# Designing a minibinder for an Acidobacteriota peptidylprolyl isomerase

The target is a peptidylprolyl isomerase from Acidobacteriota.

Target sequence: MMTCWHRTIAVLALAASMSAMAQQTPAPTTAPKQGDAPKQVDASKQADAPKQGDAPKQGDAPKQGDAPKQGDAPKQGDAPKQGELLDRVVAIVNKQLILESDVNQEMRFAEIQPFRLARGGTPYEQALNRLIDRTLVYQQALEQQLEPVSDEEVDAELEQLKKQLSECQIYKCSANEDSWKEFLAQYGITEQEMREHWRQRMTVLRFIEQRFRSGANITDQQITEYYEKTLVPEVKARGGTPPPLDQVSSRIEEVLLQQQVSAMLQDWLKSLREQGSVRIFKDGEVAP

Starting binder: DDDDDEEELEDLIIDHFIFVVFYRDRIENNDDNDYLVRDLLYYVMQRVGQKMTKKAKKLKKKSKNKKKAEELIKKIEEGFKALVKLMSEED

Backbone model:
């Protein structure tokens, strides 16, 4: 029977070591401008149509007569033209469009994460790649009859996110609904957008687990090998006595299963990208 | 029985140790640029941590060693936060 103290010491040493690693509050991201600027390029700013589609009553011109100018769009039509000009298709994933506004929204979502999602590339490129991959997987998930993610489950997961966000200590994100809404508004995100984003995330992750866990197979040899080559040395390096294998074998099996699921996901994502019809449009290129 | 509750608490302490060792190794030795793989790792870490916390809270109510159970609850939370911080660091 292992003594409790050496396991406690090992856990404390790991936690202390992690705490000693440059415990910096992330710099506050008070400049959501990069994500928001494209939205402000939305038609409302630059697609100012000329004033002057004229309405029927509108009354000028005829003519001495009249009405010929009446077919003109009055200036009130300017807003719809502005909307159309500002949102372009930046990718097509099979049959689904990814818009520039979607990429900008994804950039804003990335700022509300407790960990770094990806490395390499610009934030825009990272966001576009995340959207493409998530779209590919979500399309697969929708072909299955998965149980819907309930509102209560989304609420529970958002509460966990609030606990992990350092900025939520300042904004008291869980104090009331207004606190959360105000926090999200700093990033240009509505509560409804965040809930839908989180629901989609949960759907994707549950689908991945369901798809791969049943296909994963962890043998007794793999468990014994992990125990002998990894766990025992780690415990001994901390001055402890390794627990008997049978005391820990089911925990070892679970962690090896998770490792196998992750590897299967990596291979499958590569296959989805190769088999999928993914087209990315450059700046100034027009989708068909 | 009180002895069964104490043994179950010791087993949970061992489970938490393995959790921290395994996920630290995954984070430190995994050069993975796929965000879904990273998000899956976080999601599973969170769910396993929640399960351990729920179990520790149940043992806190029943065990005569309430202080030890409370300490474990704090260590699970601190360990998860440390792992998440490790995921945020640049190499």
């Amino acid at each position: 029977m292992m003594t409790c103290w050496h396991r406690t010491i090992a856990v404390l040493a790991l936690a202390a070591s992690m705490s000693a690693m440059a415990q910096q509050t992330p710099a506050p991201t008070t400049a959501p401008k990069q994500g928001d600027a494209p939205k402000q390029v939305d038609a409302s700013k630059q697609a100012d149509a000329p004033k002057q589609g004229d309405a029927p009553k509108q009354g000028d011109a005829p003519k001495q007569g009249d009405a010929p100018k009446q077919g003109d769009a009055p200036k009130q039509g300017d807003a719809p033209k502005q909307g159309e000009l500002l949102d372009r298709v930046v990718a097509i994933v099979n049959k689904q469009l990814i818009l520039e506004s979607d990429v900008n929204q994804e950039m804003r979502f990335a700022e509300i994460q407790p960990f770094r999602l990806a490395r390499g590339g610009t934030p825009y490129e990272q966001a576009l790649n995340r959207l493409i991959d998530r779209t590919l997987v979500y399309q697969q998930a929708l072909e299955q009859q998965l149980e819907p993610v309930s509102d209560e489950e989304v609420d529970a997961e958002l509460e966990q996110l609030k606990k992990q966000l350092s900025e939520c200590q300042i904004y008291k994100c869980s104090a009331n609904e207004d606190s959360w809404k105000e926090f999200l508004a700093q990033y240009g995100i509505t509560e409804q957008e965040m809930r839908e984003h989180w629901r989609q995330r949960m759907t994707v992750l549950r689908f991945i687990e369901q798809r791969f866990r049943s296909g994963a197979n962890i043998t007794d040899q793999q468990i014994t090998e992990y125990y002998e080559k990894t766990l025992v040395p780690e415990v001994k390096a901390r001055g402890g006595t390794p627990p008997p294998l049978d005391q820990v074998s089911s925990r070892i099996e679970e962690v090896l299963l998770q490792q196998q699921v992750s590897a299967m996901l990596q291979d499958w994502l590569k296959s989805l990208r190769e088999q999928g019809s993914v087209r990315i449009f450059k700046d100034g290129e027009v989708a068909p | 029985d009180d002895d069964d509750d104490e043994e179950e608490l010791e087993d949970l302490i061992i489970d938490h140790f393995i959790f921290v060792v395994f996920y630290r190794d995954r984070i430190e030795n995994n050069d993975d640029n796929d965000y879904l793989v990273r998000d899956l790792l976080y999601y599973v870490m969170q769910r396993v941590g929640q399960k351990m916390t729920k179990k520790a809270k149940k043992l806190k109510k029943k065990s005569k060693n309430k202080k030890k159970a409370e300490e474990l609850i704090k260590k699970i939370e601190e360990g998860f936060k440390a792992l998440v911080k490790l995921m945020s660091e640049e190499d």

All structures and binding outcomes here are computed predictions, with no affinity measurements behind them.

## 1. Positions 15, 16, 36 and 39

The first mutant changes aspartate 15 to tryptophan, histidine 16 to leucine, leucine 36 to lysine and aspartate 39 to methionine. It is predicted to bind far more weakly, and the starting binder remains the running best.

The mutant cannot be placed reliably on the target, so only the old contacts offer clues. Binder Asp15 and His16 have little contact to lose. Leu36, however, rests against target Asp133, Val137 and Leu269, while Asp39 forms a salt bridge with target Arg201. Putting a charge on a largely hydrophobic patch and removing that bridge are both plausible causes.

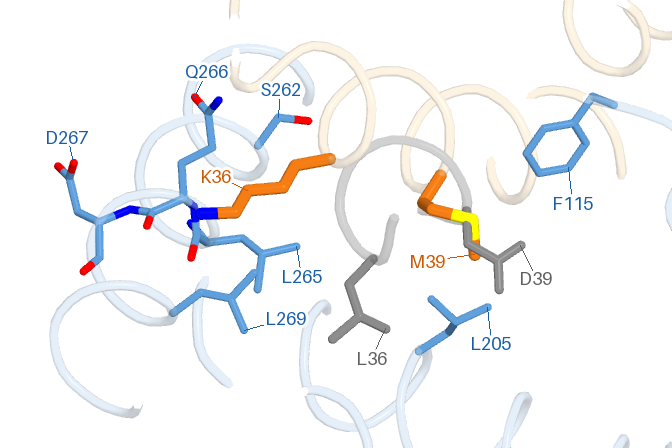
Leucine 36 to lysine and aspartate 39 to methionine, overlaid on the earlier pose near target Phe115, Leu205 and Leu269, with old side chains gray, new ones orange and target residues blue. Dashes in these pictures mark polar contacts in a single prediction; the text goes by what most predictions agree on, which may be fewer bonds.

## 2. Positions 13, 22, 26 and 85

Changing isoleucine 13 to histidine, phenylalanine 22 to tyrosine, arginine 26 to methionine and lysine 85 to aspartate is predicted to be harmless but no help. None is kept.

The binder settles differently. Its Tyr22 gives up phenylalanine's contact with target Tyr226 but hydrogen-bonds to the backbone at target Val255 and Gln259, perhaps an even trade. Met26 leans on target Gln259, and positions 13 and 85 stay peripheral.

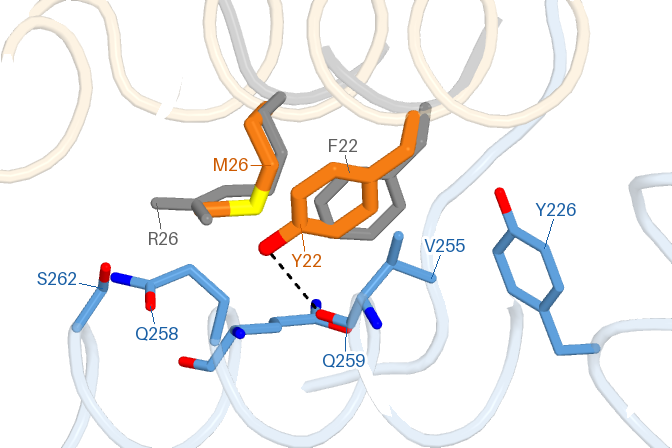
Phenylalanine 22 to tyrosine and arginine 26 to methionine, with target Tyr226, Val255, Gln258 and Gln259.

## 3. Positions 36, 39, 50 and 80

This mutant combines leucine 36 to methionine, aspartate 39 to proline, glutamine 50 to leucine and phenylalanine 80 to tyrosine. The set is expected to reduce affinity sharply and is dropped.

Binder Pro39 retains contact with target Leu205 but loses Phe115 and the Arg201 salt bridge. Proline also lacks the backbone NH that a helix needs, making it the leading suspect. The other mutations may contribute as the binder moves: Met36 exchanges target Val137 for Arg134, and Leu50 cannot hydrogen-bond to target Gln160. Tyr80 still meets target Gln164.

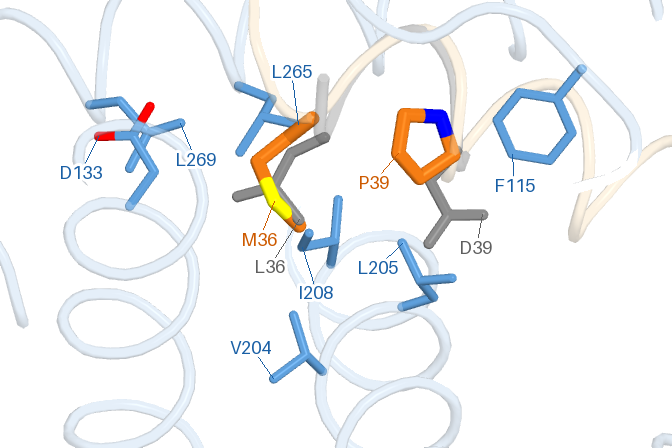
Leucine 36 to methionine and aspartate 39 to proline, with target Phe115, Asp133, Leu205 and Leu269.

## 4. Positions 22 and 35

With phenylalanine 22 to methionine and tyrosine 35 to tryptophan, the binder is predicted to bind more tightly. This mutant becomes the running best.

In the binder's first helix, Phe22 lies against target Tyr226, Val255 and Gln259. Flexible Met22 leaves Gln259 and reaches Leu231, Arg251 and Ile252, apparently fitting further into this mostly hydrophobic pocket. In the second helix, Trp35 keeps tyrosine's contacts with target Leu117 and Arg130, spreads over Asp133 and Arg134, and hydrogen-bonds to Asp133 instead of Arg134. Either mutation could account for the gain.

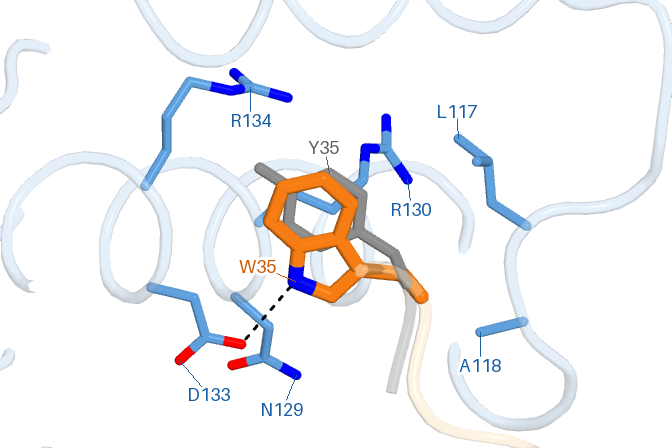
Tyrosine 35 to tryptophan, with target Leu117, Arg130, Asp133 and Arg134.

## 5. Positions 14 and 33

Isoleucine 14 to phenylalanine, paired with asparagine 33 to tryptophan, leaves predicted affinity about level, so the running best stands.

Binder Phe14 adds target Val248 to its neighbors Pro243 and Gln247. Trp33 stretches along the target loop from Arg116 to Arg119 but forfeits asparagine's hydrogen bond to the Arg119 backbone. The lost bond may offset the broader coverage.

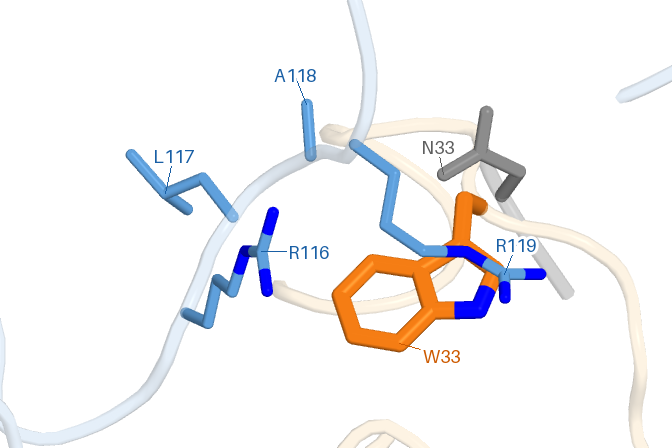
Asparagine 33 to tryptophan, beside target Arg116, Leu117, Ala118 and Arg119.

## 6. Positions 22, 33, 38 and 39

The mutations are methionine 22 to histidine, asparagine 33 to glycine, arginine 38 to methionine and aspartate 39 to glutamate. Together they are predicted to be tolerated, without gain, and are not carried forward.

As the binder repositions, His22 trades part of methionine's pocket for hydrogen bonds to target Tyr226 and the Val255 backbone. Gly33 and Met38 lose their predecessors' hydrogen bonds to the backbone of the target loop, which suggests those bonds are dispensable. Glu39 preserves the salt bridge to target Arg201, unlike the earlier replacements there.

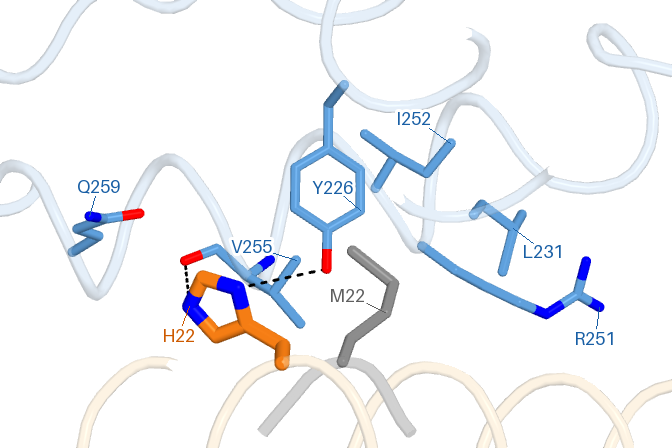
Methionine 22 to histidine, among target Tyr226, Leu231, Val255 and Gln259.

## 7. Positions 17, 23, 26 and 38

Here phenylalanine 17 to tryptophan joins tyrosine 23 to arginine, arginine 26 to alanine and arginine 38 to aspartate. The combination is computed to be unfavorable and is discarded.

Binder Trp17 touches target Val235 just as phenylalanine does, while Arg23 leaves target Val255 for Gln258. Ala26 cannot make arginine's hydrogen bonds to target Gln258 and Ser262. Asp38 swaps backbone hydrogen bonds for a salt bridge with target Arg119. The binder also moves, taking Met22 away from target Leu231 and Arg251, so the cost may be spread over several sites.

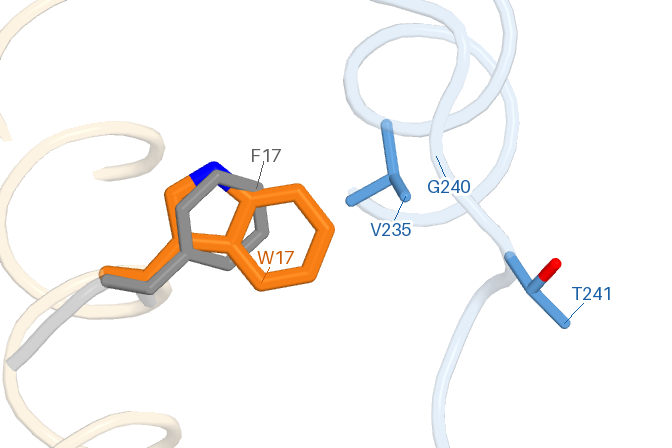
Phenylalanine 17 to tryptophan, near target Val235, Gly240 and Thr241.

## 8. Positions 33 and 35

Asparagine 33 to glutamine and tryptophan 35 to glutamine together make little difference to predicted binding. The running best is unchanged.

Binder Gln33 only grazes the target loop. In an adjusted pose, Gln35 loses target Asp133 and Arg134, but keeps Leu117 and Arg130 and hydrogen-bonds to the Ala118 backbone. This partly polar site does not seem to require a large ring.

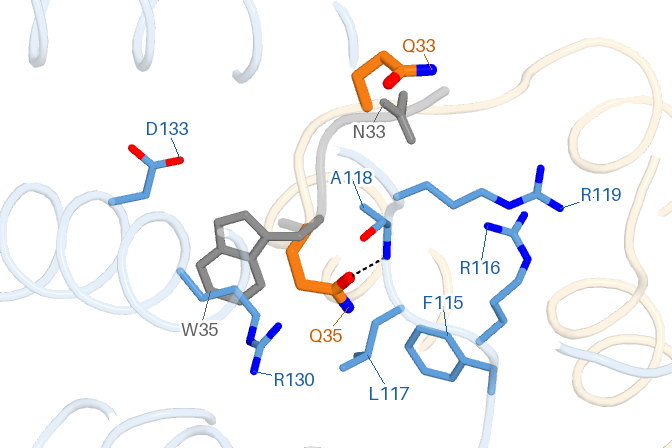
Tryptophan 35 to glutamine and asparagine 33 to glutamine, with target Leu117, Ala118, Arg119 and Arg130.

## 9. Positions 13, 25, 40 and 91

This mutant carries isoleucine 13 to lysine, aspartate 25 to asparagine, leucine 40 to tyrosine and aspartate 91 to serine. It is expected to enhance affinity and takes over as the running best.

Binder Tyr40 keeps leucine's contacts with target Leu205 and Ile208 and extends to Glu209 and Val261, a good match for a ring with a polar tip. Asp25 hydrogen-bonds to target Tyr226 but sits near the like-charged Glu234. Neutral Asn25 bonds to Glu234 instead, presumably relieving repulsion. Ser91 gives up salt bridges to target Arg116 and Arg119, though its backbone bonds to Arg119, and Lys13 makes no lasting contact. Positions 25 and 40 look the likeliest contributors, but neither is tested alone.

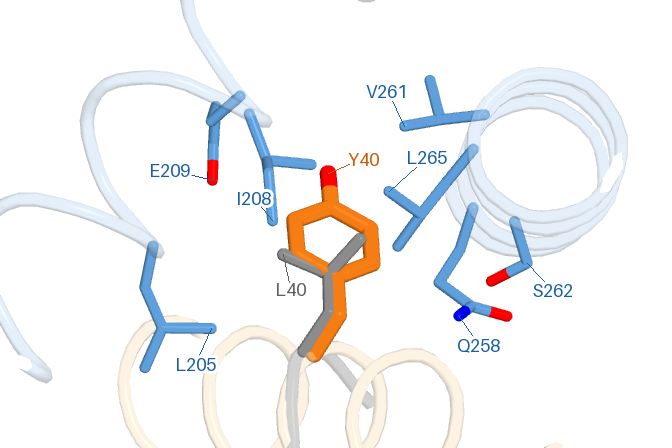
Leucine 40 to tyrosine, with target Leu205, Ile208, Glu209 and Val261.

## 10. Positions 22 and 26

Methionine 22 to asparagine with arginine 26 to methionine is predicted to be damaging, and neither mutation is retained.

The binder's placement changes. Short, polar Asn22 hydrogen-bonds to target Tyr226 and touches Val255, but no longer reaches Leu231, Arg251 or Ile252. Met26 lies along target Gln258 and Gln259 without arginine's hydrogen bonds. Since Met26 also appears in the neutral mutant 2, an underfilled pocket at position 22 is the likelier explanation.

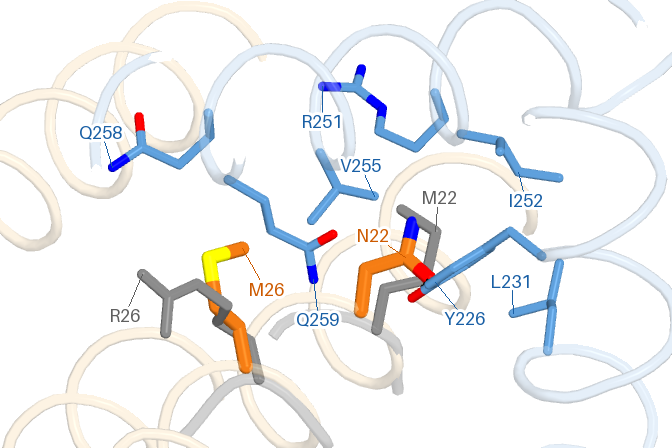
Methionine 22 to asparagine and arginine 26 to methionine, with target Tyr226, Leu231, Ile252, Val255 and Gln259.

## 11. Positions 22 and 90

Returning methionine 22 to phenylalanine while changing glutamate 90 to lysine gives a mutant predicted to bind more weakly. The running best stays.

Binder Phe22 touches the same target residues as methionine, so its contacts do not explain the drop. Lys90 loses glutamate's salt bridge with target Arg119, and binder Arg26 and Leu41 lose their hold on target Gln258. The charge reversal, the stiffer ring or both could be responsible.

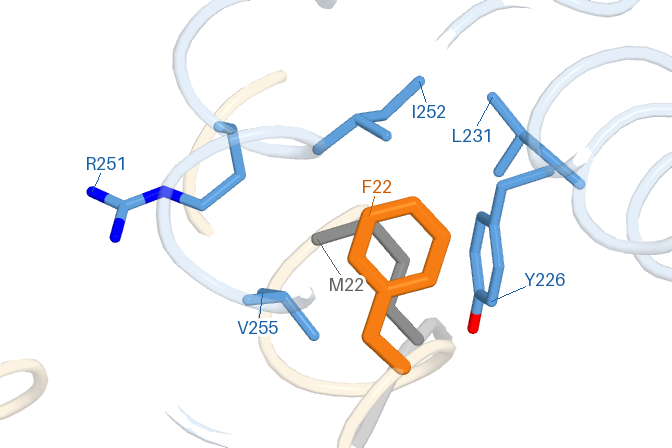
Methionine 22 to phenylalanine, among target Tyr226, Leu231, Arg251, Ile252 and Val255.

## 12. Positions 19, 22, 25 and 35

Phenylalanine 19 to arginine, methionine 22 to histidine, asparagine 25 to lysine and tryptophan 35 to glutamate are computed to be neutral as a group. They are set aside.

In a somewhat different pose, binder Arg19 pairs with target Glu254 but approaches the like-charged Arg251. Lys25 forms a salt bridge with target Glu234, and Glu35 forms one with target Arg130. His22 again bonds to target Tyr226 and the Val255 backbone. These polar interactions may make up for the hydrophobic contact lost with methionine and tryptophan.

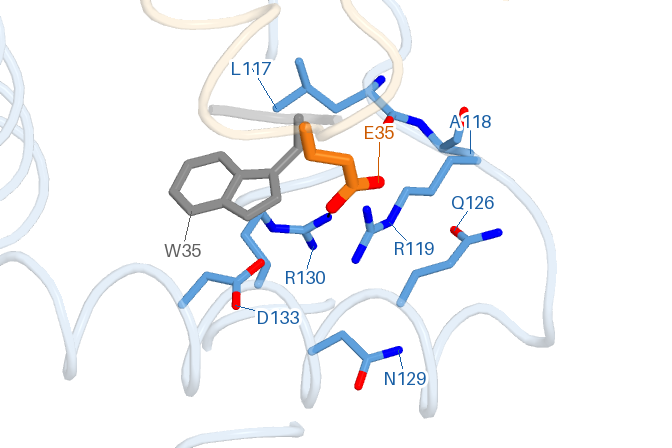
Tryptophan 35 to glutamate, with target Leu117, Ala118, Arg130 and Asp133.

## 13. Positions 28 and 80

Glutamate 28 to leucine plus phenylalanine 80 to threonine is predicted to be harmless, though no better, and the running best holds.

Binder Leu28 loses the salt bridge to target Arg238, and the smaller Thr80 only brushes target Gln164. Both contacts appear expendable, although new ones elsewhere, such as a hydrogen bond from binder Tyr23 to target Gln258, may compensate.

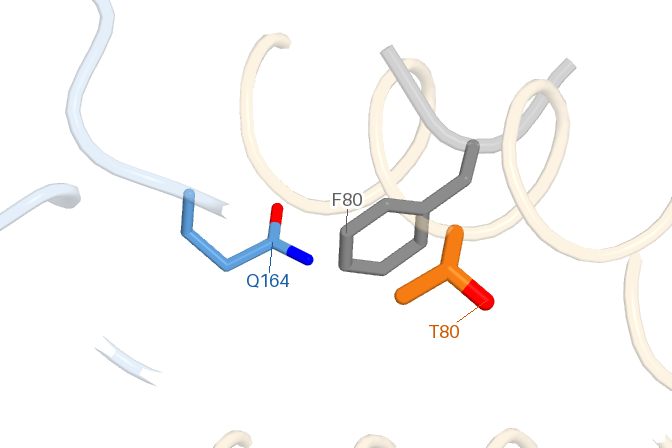
Phenylalanine 80 to threonine, beside target Gln164.

## 14. Positions 18 and 35

No real change in affinity is expected from isoleucine 18 to leucine with tryptophan 35 to phenylalanine. Neither is adopted.

Binder Leu18 keeps target Leu231 and Val248 but loses Pro243. With the binder reseated, Phe35 leaves target Asp133 and Arg134 for Gln113 and Phe115. Like every residue tried there, it still touches target Leu117 and Arg130, which may be what the position mainly needs.

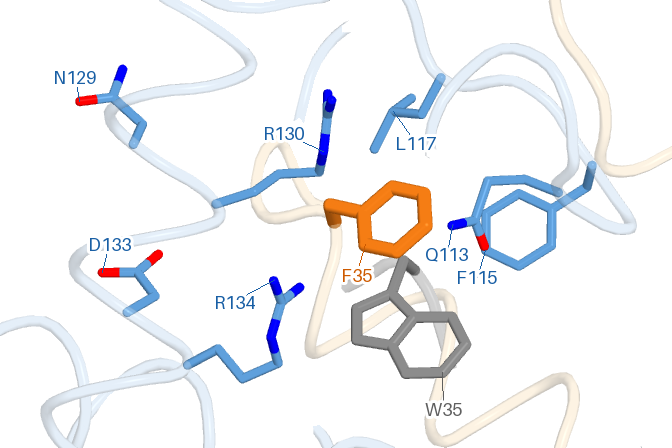
Tryptophan 35 to phenylalanine, with target Gln113, Phe115, Leu117 and Arg130.

## 15. Positions 36 and 90

Leucine 36 to phenylalanine and glutamate 90 to arginine are predicted to be tolerated, without advantage, and are not kept.

Binder Phe36 stays against target Val204, Ile208 and Leu269, trading Leu265 for Asp133 and Val137, while neighboring Trp35 loses its bond to target Asp133. Arg90 gives up the salt bridge to target Arg119. Unless Phe36 masks a cost, this suggests that charge reversal alone does not explain mutant 11.

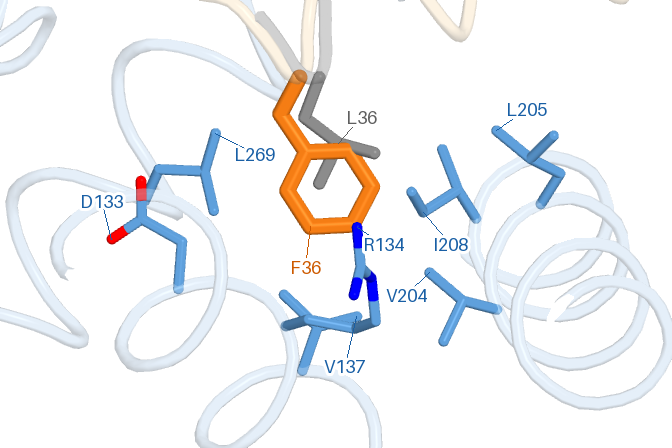
Leucine 36 to phenylalanine, with target Asp133, Val137, Val204, Ile208 and Leu269.

## The best design

Mutant 9 is the best overall, with a confidently modelled interface, and is predicted to bind more tightly than the starting binder. It carries Met22 and Trp35 from mutant 4, plus Lys13, Asn25, Tyr40 and Ser91.

Final binder: DDDDDEEELEDLKIDHFIFVVMYRNRIENNDDNDWLVRDYLYYVMQRVGQKMTKKAKKLKKKSKNKKKAEELIKKIEEGFKALVKLMSEES

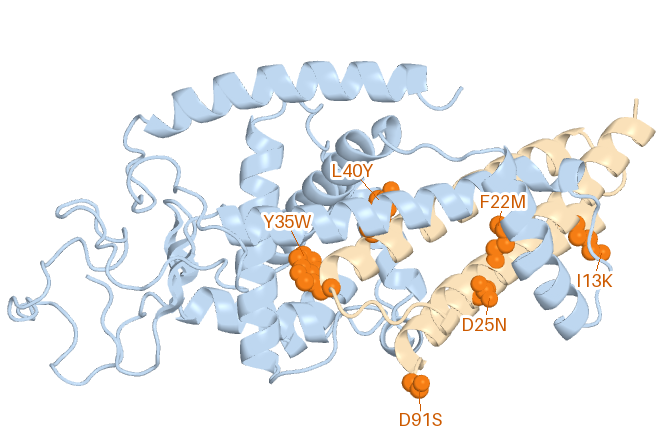
The final complex, with the target pale blue, the binder pale orange and side chains that differ from the start as orange spheres.

## What this target wants

Because the mutations come in groups, preferences at single positions are inferences. On the binder's first helix, the predictions favor hydrophobic residues at 14, 17 and 18, and methionine at 22 to fill the pocket around target Tyr226, Leu231, Ile252 and Val255. Histidine can substitute at 22, whereas asparagine looks too small. Position 25 suits a neutral or positive hydrogen-bond donor facing target Glu234.

On the second helix, they favor leucine or phenylalanine at 36, an acid at 39 opposite target Arg201, and tyrosine at 40 against target Leu205 and Ile208. Tryptophan serves at 35, but smaller aromatic, polar and acidic residues also fit beside target Leu117 and Arg130.

The largest predicted losses come from mutants that alter 36 and remove the acid at 39 together, so avoid lysine at 36 and methionine or proline at 39. Replacing Tyr23, Arg26 and Arg38 together also looks risky. Binder positions 13, 28, 33 and 80 appear forgiving.